# Reading a minibinder's interface with an Adhaeribacter STAS/SEC14 protein

A tyrosine stands out from one helix of this target, a STAS/SEC14 domain-containing protein from Adhaeribacter, with valines to one side and acidic residues to the other. The binder was a 63-residue minibinder that brought two helices to this site.

Target: MNLQTIFCHEKVVIQVSLKYSYLELEWLTHPISQVFREVVLRAHHYAHEQQLTKWLCNIQQADYLEAADQLWLVKNIFTSFNPQLTHDYAYLIRPMVPEVVTAYNIMDLVEQDADLSARVKVAVFTDIDLAHQWLFTPVAQKV

Starting binder: MSIIEELYLKLIFLQAELAAAVEKANTNPGNYKKARKKIKKILRRYSFFYEEFQELEKKKEKQ

This is the structural model for those sequences.
Amino acid sequence: MNLQTIFCHEKVVIQVSLKYSYLELEWLTHPISQVFREVVLRAHHYAHEQQLTKWLCNIQQADYLEAADQLWLVKNIFTSFNPQLTHDYAYLIRPMVPEVVTAYNIMDLVEQDADLSARVKVAVFTDIDLAHQWLFTPVAQKV
Amino acid sequence: MSIIEELYLKLIFLQAELAAAVEKANTNPGNYKKARKKIKKILRRYSFFYEEFQELEKKKEKQ
Repeated sequence: MNLQTIFCHEKVVIQVSLKYSYLELEWLTHPISQVFREVVLRAHHYAHEQQLTKWLCNIQQADYLEAADQLWLVKNIFTSFNPQLTHDYAYLIRPMVPEVVTAYNIMDLVEQDADLSARVKVAVFTDIDLAHQWLFTPVAQKV
Repeated sequence: MSIIEELYLKLIFLQAELAAAVEKANTNPGNYKKARKKIKKILRRYSFFYEEFQELEKKKEKQ
């Protein structure tokens, strides 16, 4: 899969594949809230314009995302995904407490909203190949 | 062994248990709900002991 870099900064890299409707957000270090929100908005605007529906968020080098930013992500980004499309959002983590808490809290927030969870699927992985298999497998085969 | 050291070792054990549970969930999607419950239970236990550990660390630093 050939990735195009659309944003590269000392803390984060955003890469896309239009062919696979795919956006990869790789955090090289944990951001402060302002940087987190600005970068995620940039990724969202690009994905919305290009109709990208497959996300990988790599937080293996990041830390605990504070609760306010978790809520902000769900309410301002996931809710704003095109409701005519199903979006798959994979977290790639180390199996460490901060990353597990972050990813599973966000998954819980999505599942608490029946309308959102019908069109936004969140999953957590420790292996990028498994994350890619999940993202690119037809919806009827996903758990 | 001090109480702080015992709490630290308990946190290390819970972290190892968590890592094993997360890896199992990745390789066994048919048990997703069960795996998720187990992970949440481990996280709750970790949080309880972590808060106690932090409180004892704060008392030690004030001395």

All structures and binding effects here came from computational prediction, not laboratory tests. Each mutant was built on and compared with the baseline, the best design up to that point. Substitutions always refer to the binder.

## 1. V22W + E23N + N26V + P29M

With these substitutions, the binder was predicted to bind far worse, and no reliable complex emerged. Val22 had rested against the target's Pro95 and Val100, where tryptophan may be too large. The hydrogen bonds from Glu23 and Asn26 to target Thr126 were also at stake.

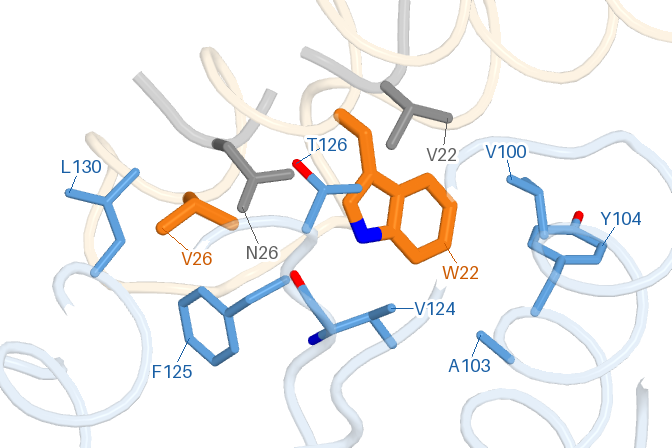
V22W and N26V near Val100, Phe125 and Thr126, with old side chains gray, new ones orange and target residues blue. Here and below, any dashes link polar atoms that lie close in one sampled model; some don't hold up in repeat predictions, and the text doesn't count them.

## 2. Q15N + V22M + P29A + Y46R

I read this prediction as a large loss for binding. The mutant had no convincing placement. Gln15 had hydrogen-bonded to the target backbone at Pro95 and Val97, which the shorter asparagine might not reach, while Y46R put a charge where tyrosine had covered Val97.

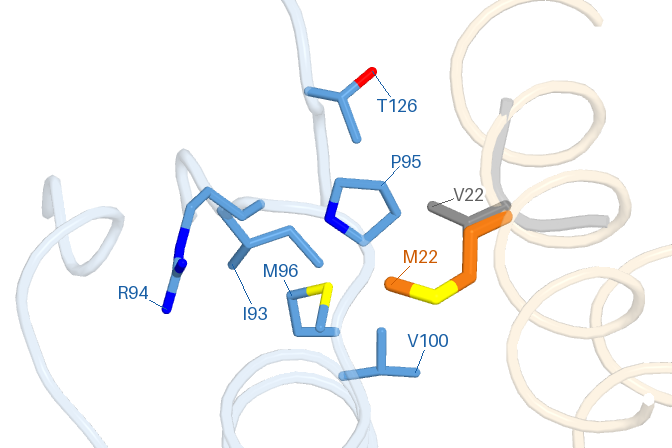
V22M, laid onto the baseline's pose, near target Pro95, Met96 and Val100.

## 3. A19E + K40H

With this pair, the modelled binder appeared to hold less tightly. Glu19 kept alanine's contact with target Pro95, but His40 made a hydrogen bond to Asp108 where lysine had formed a salt bridge. Binder Glu23 also stopped packing against Thr126. Histidine is mostly neutral, so weaker charge pairing may have contributed.

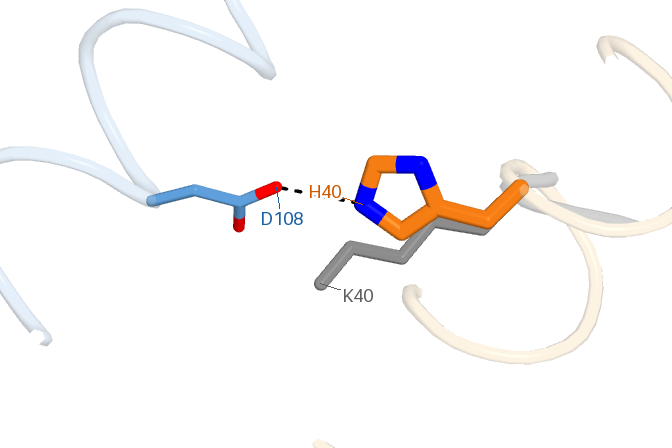
K40H beside target Asp108.

## 4. A19F + Y46K

Against the baseline, this mutant ranked far lower for predicted binding and could not be docked with confidence. Ala19 had sat against target Pro95, and Tyr46 against Val97. A ring could crowd the first spot, and lysine could be a poor cover for the second.

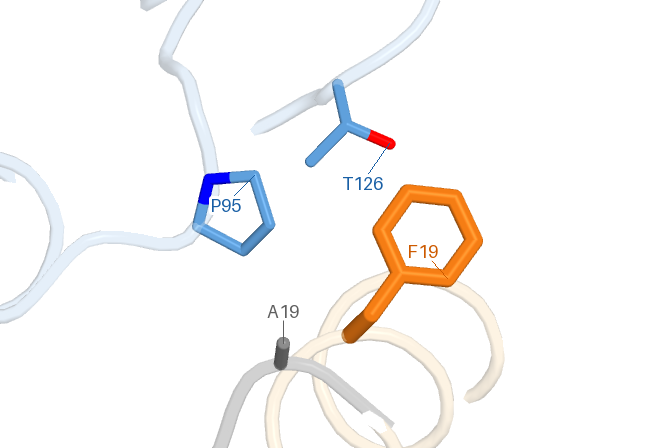
A19F near target Pro95 and Thr126.

## 5. Q15Y + R36Q

The computed effect was sharply reduced engagement, with no dependable pose. Tyrosine removed the amide that Gln15 offered the target backbone. Glutamine removed the charge with which Arg36, lying over target Tyr104 and Met107, had paired with Asp108 and Glu111. This pair alone could not separate the two effects.

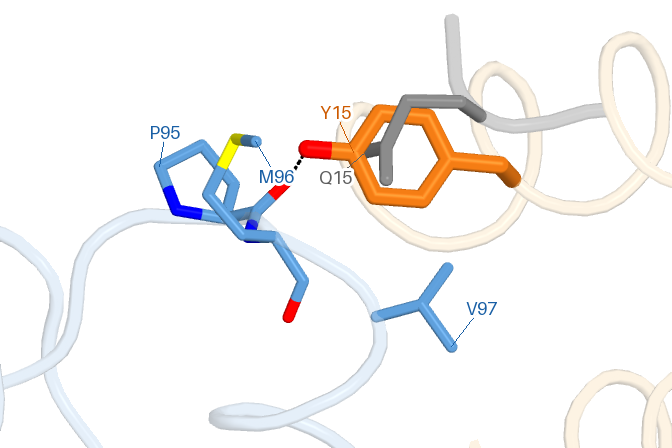
Q15Y beside target Pro95, Met96 and Val97.

## 6. V22I + R36E + K40Y + Y46I

This set was expected to bind much worse, and its orientation stayed unresolved. Arg36 and Lys40 had supplied the salt bridges to the target's acidic patch. Removing both positive charges and adding a negative one plausibly turned attraction into repulsion, leaving the milder V22I impossible to judge.

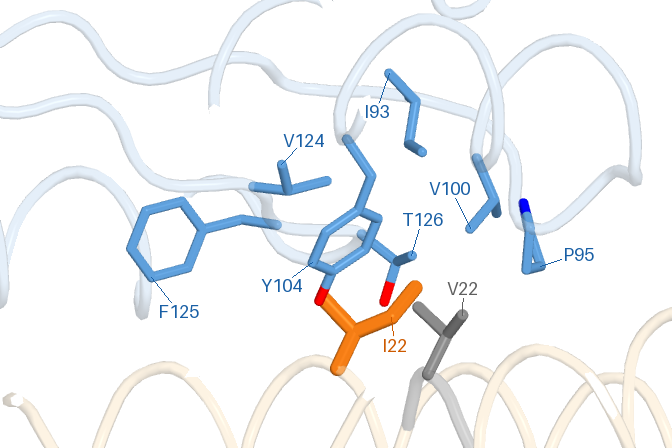
V22I near target Pro95, Val100 and Phe125.

## 7. L18I + A19Q + P29R + R36I

As I see it, these four were a heavy predicted loss. No trustworthy complex was available to explain it. Leu18 had lain on target Val97 and Val100, where isoleucine's earlier branching may fit less well, and Ile36 could not reproduce arginine's salt bridges.

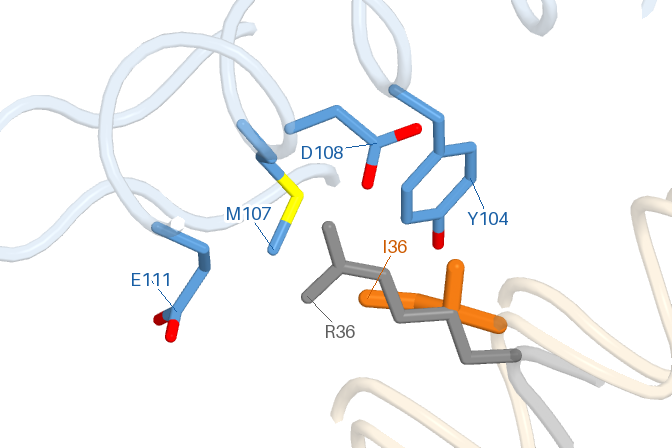
R36I facing target Tyr104, Met107, Asp108 and Glu111.

## 8. N26E + T27R

With these two, the binder appeared to bind more tightly in the model. Asn26 had touched target Phe125 and hydrogen-bonded to the Thr126 backbone. Glu26 kept both, added hydrogen bonds to the Thr126 side chain and Asp127 backbone, and packed against Thr126 and Leu130. A longer side chain ending in a carboxylate plausibly suits a loop offering backbone NH groups and a hydroxyl.

Arg27 only grazed Leu130, so Glu26 looked the likelier contributor, though neither was tested alone. Meanwhile, binder Glu23 lost its hold on Thr126, and Arg36 traded its salt bridge with Glu111 for packing. Both substitutions were carried forward.

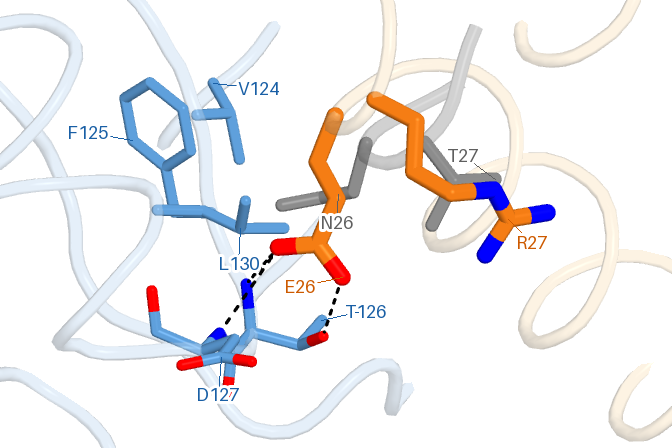
N26E and T27R near target Phe125, Thr126, Asp127 and Leu130.

## 9. E23I + Y32I + R36Q + K40R

Benchmarked against the new baseline, this mutant ranked higher for predicted binding. Lys40 had paired only with target Asp108, whereas Arg40 bridged Asp108 and Glu111 and lay against Tyr104. Its broad guanidinium group may have taken over the job of Arg36, whose replacement, glutamine, kept only the Tyr104 contact.

Ile23 remained marginal. Ile32 gave up tyrosine's packing on target Met107 and Ala123 and its hydrogen bond to the Val124 backbone, so contacts alone did not fully explain the gain. All four joined the baseline.

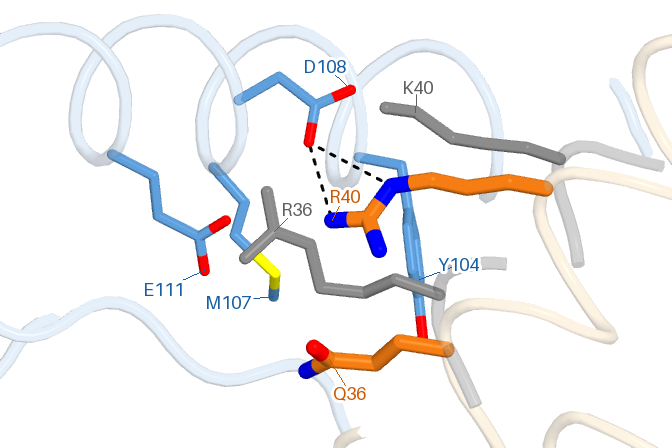
R36Q and K40R facing target Tyr104, Asp108 and Glu111.

## 10. Q15I + A19E + E26I + K33E

The model put engagement far below the baseline and settled on no clear pose. Isoleucine side chains cannot make the hydrogen bonds that Gln15 and Glu26 had formed with the target's loops, so both polar anchors were probably lost together.

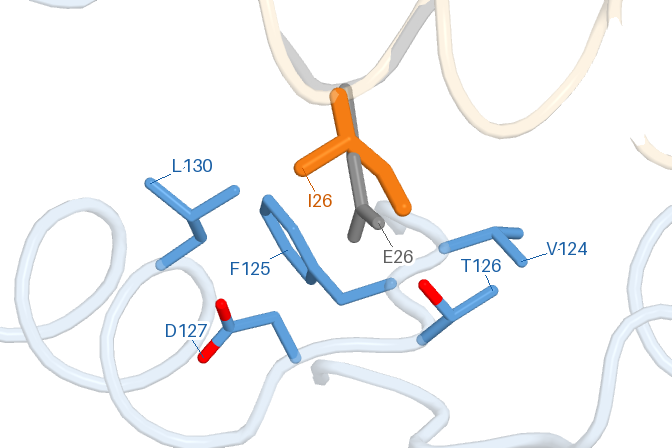
E26I, laid onto the baseline's pose, near target Phe125, Thr126 and Asp127.

## 11. Q15Y + L18I + E26Q + R40K

This combination was predicted to bind far worse. Tyr15 kept the hydrogen bond to the target's Val97 backbone but lost the one to Pro95. Ile18 retained only Val100, and binder Val22 left Pro95. Lys40 held Asp108 but gave up Glu111 and Tyr104.

Gln26 preserved all of glutamate's contacts, which suggests the damage lay elsewhere, although the missing charge could matter. New packing of binder Pro29 on Trp134 and Gln36 on Met107 did not compensate.

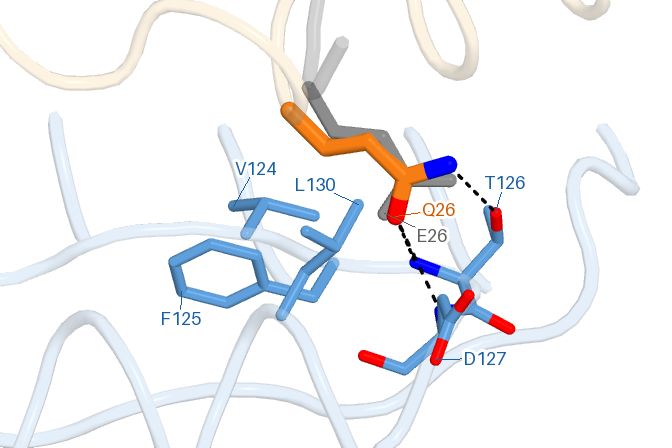
E26Q beside target Phe125, Thr126, Asp127 and Leu130.

## 12. Q15L + V22Y + K33S + I39L

I would call this a major predicted loss for binding, with no credible arrangement to inspect. Leucine removed Gln15's amide, tyrosine may have overfilled Val22's spot on target Pro95 and Val100, and I39L reshaped the side chain resting on Tyr104.

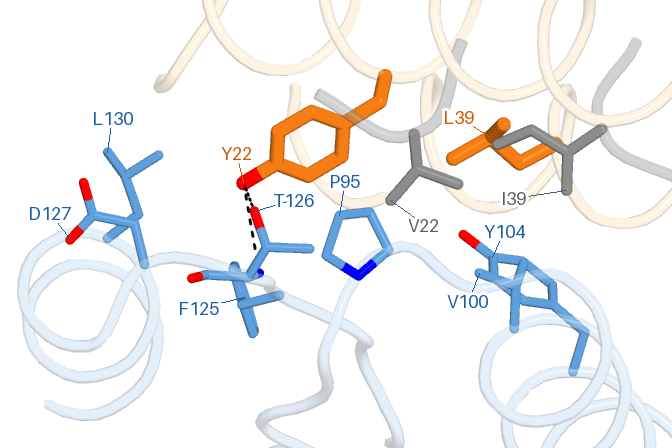
V22Y and I39L near target Pro95, Val100 and Tyr104.

## 13. K34A + K60A

With these alanines, the binder was expected to hold about as tightly. Neither position touched the target consistently, before or after, so these lysines seemed dispensable for binding. The baseline stayed unchanged.

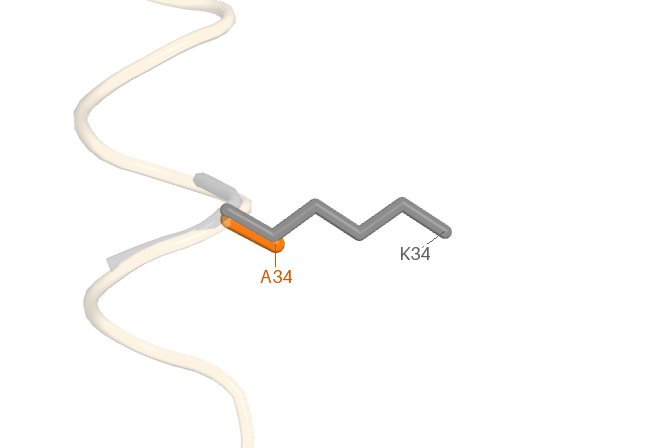
K34A, with no target residue close enough to draw.

## 14. Q15M + L18W + E26L + I39L

Next to the baseline, this mutant ranked far lower in computed binding, and its placement was uncertain. Met15 and Leu26 put hydrophobic side chains where polar ones had bonded to the target backbone. Trp18 may also have been too bulky for leucine's place on target Val97 and Val100.

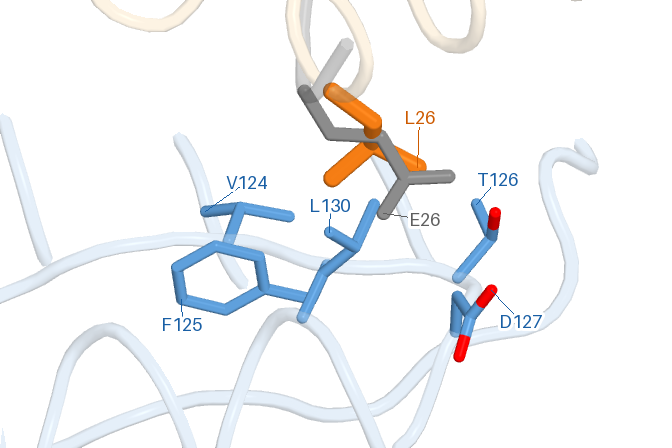
E26L, laid onto the baseline's pose, near target Thr126, Asp127 and Leu130.

## 15. E6R + K33E + A35Y + F53Y

Predicted engagement was comparable to the baseline. Lys33 had merely brushed target Glu111, and Glu33 made no lasting contact. The other positions stayed off the interface, which probably explains why charge reversal and added bulk were tolerated. None was kept.

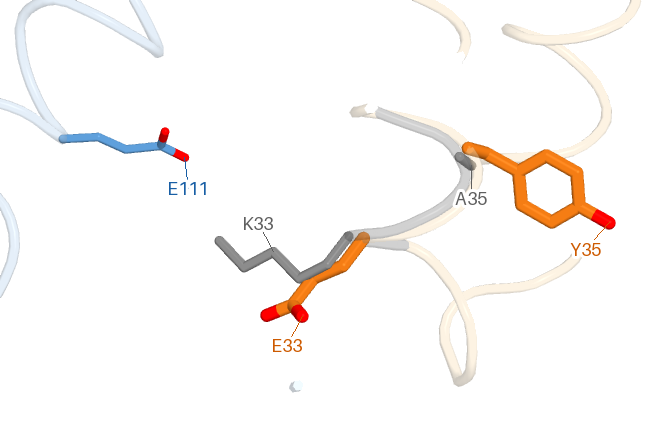
K33E and A35Y, shown with target Glu111.

## 16. E26Y + I39G + R40N + Y46I

With these changes, the binder was modelled as binding much worse, without a well-defined complex. Gly39 had no side chain to lay on target Tyr104, Asn40 had no charge for Asp108 and Glu111, and Tyr26 was unlikely to recreate glutamate's hydrogen bonds.

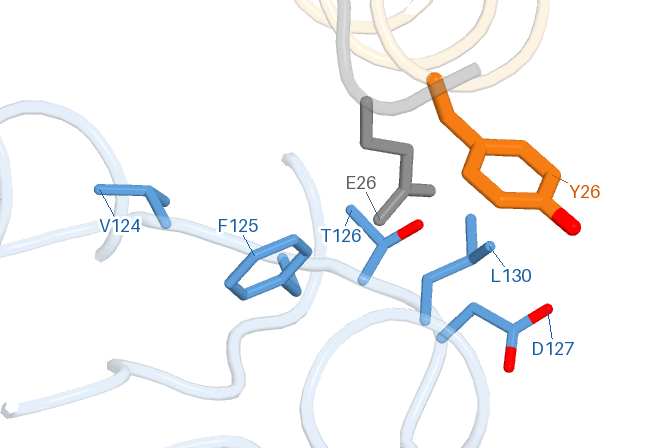
E26Y, laid onto the baseline's pose, near target Phe125, Thr126 and Asp127.

## 17. K34A + R45E

To my eye, this was a non-event for predicted binding. Both positions lay on the binder's second helix without steady target contacts, so their charges apparently mattered little. The pair was not carried forward.

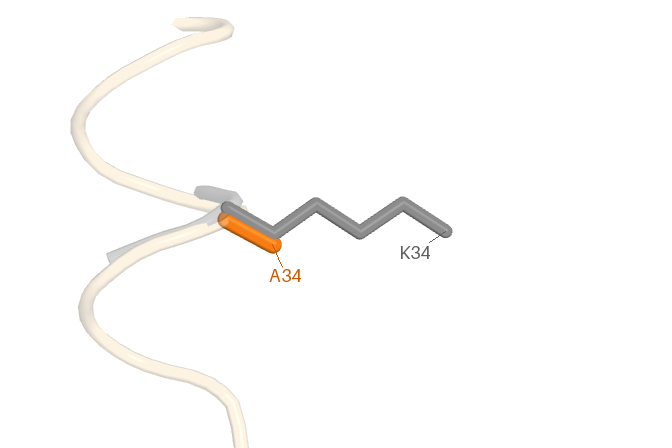
K34A, with no target residue within drawing range.

## 18. L18V + Y46M

With this pair, the computed grip appeared weaker. Met46 still packed on target Val97, but the shorter Val18 scarcely reached Val97 and Val100, suggesting an underfilled hydrophobic contact. Other binder residues shifted too: Val22 lost Pro95, Gln15 exchanged packing on Met96 for Val97, and Leu43 exchanged Val101 for Tyr104.

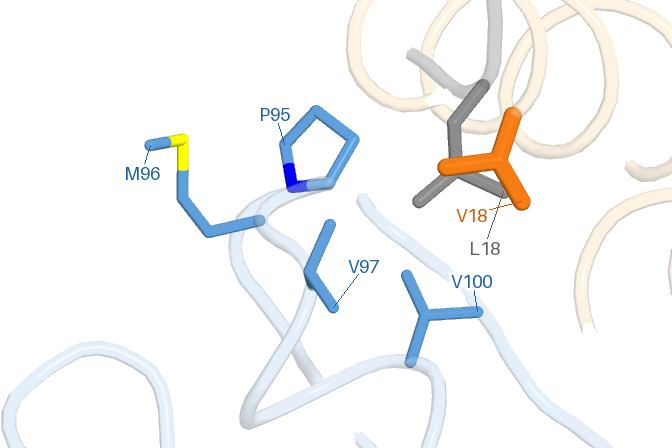
L18V near target Val97 and Val100.

## What this target wants from a binder

The best design was mutant 9, carrying E23I + N26E + T27R + Y32I + R36Q + K40R. It was predicted to bind far better than the start, with a confidently modelled interface.

Final binder: MSIIEELYLKLIFLQAELAAAVIKAERNPGNIKKAQKKIRKILRRYSFFYEEFQELEKKKEKQ

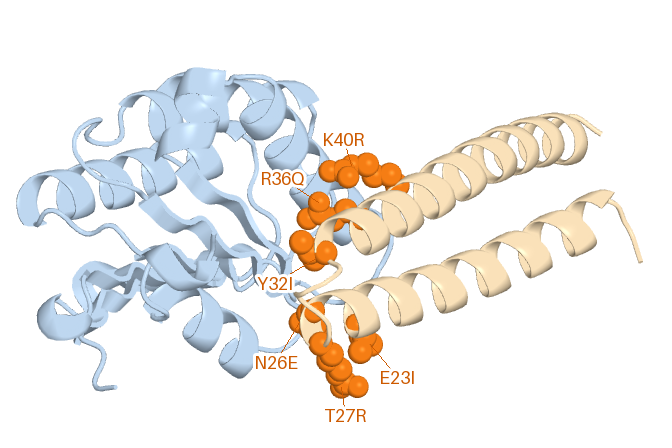
The final complex, with the target pale blue, the binder pale orange and side chains that differ from the start as orange spheres.

The predictions favor a hydrophobic center held between polar anchors. In the center, binder Leu18, Ala19, Val22, Leu43 and Tyr46 covered the target's Pro95, Val97, Val100 and Val101, while Gln36 and Ile39 rested on Tyr104. For anchors, they favor glutamine at 15 for the backbone of Pro95 and Val97, glutamate at 26 for the Thr126–Asp127 loop, and arginine at 40 for Asp108 and Glu111. With Arg40 present, position 36 did not need a charge.

The models argue against hydrophobic replacements at 15 or 26, aromatic bulk at 18, 19 or 22, shortening Leu18, and removing the positive charge facing the acidic patch. Every substitution came with others, so these preferences remain inferences. Changes away from the interface made little predicted difference.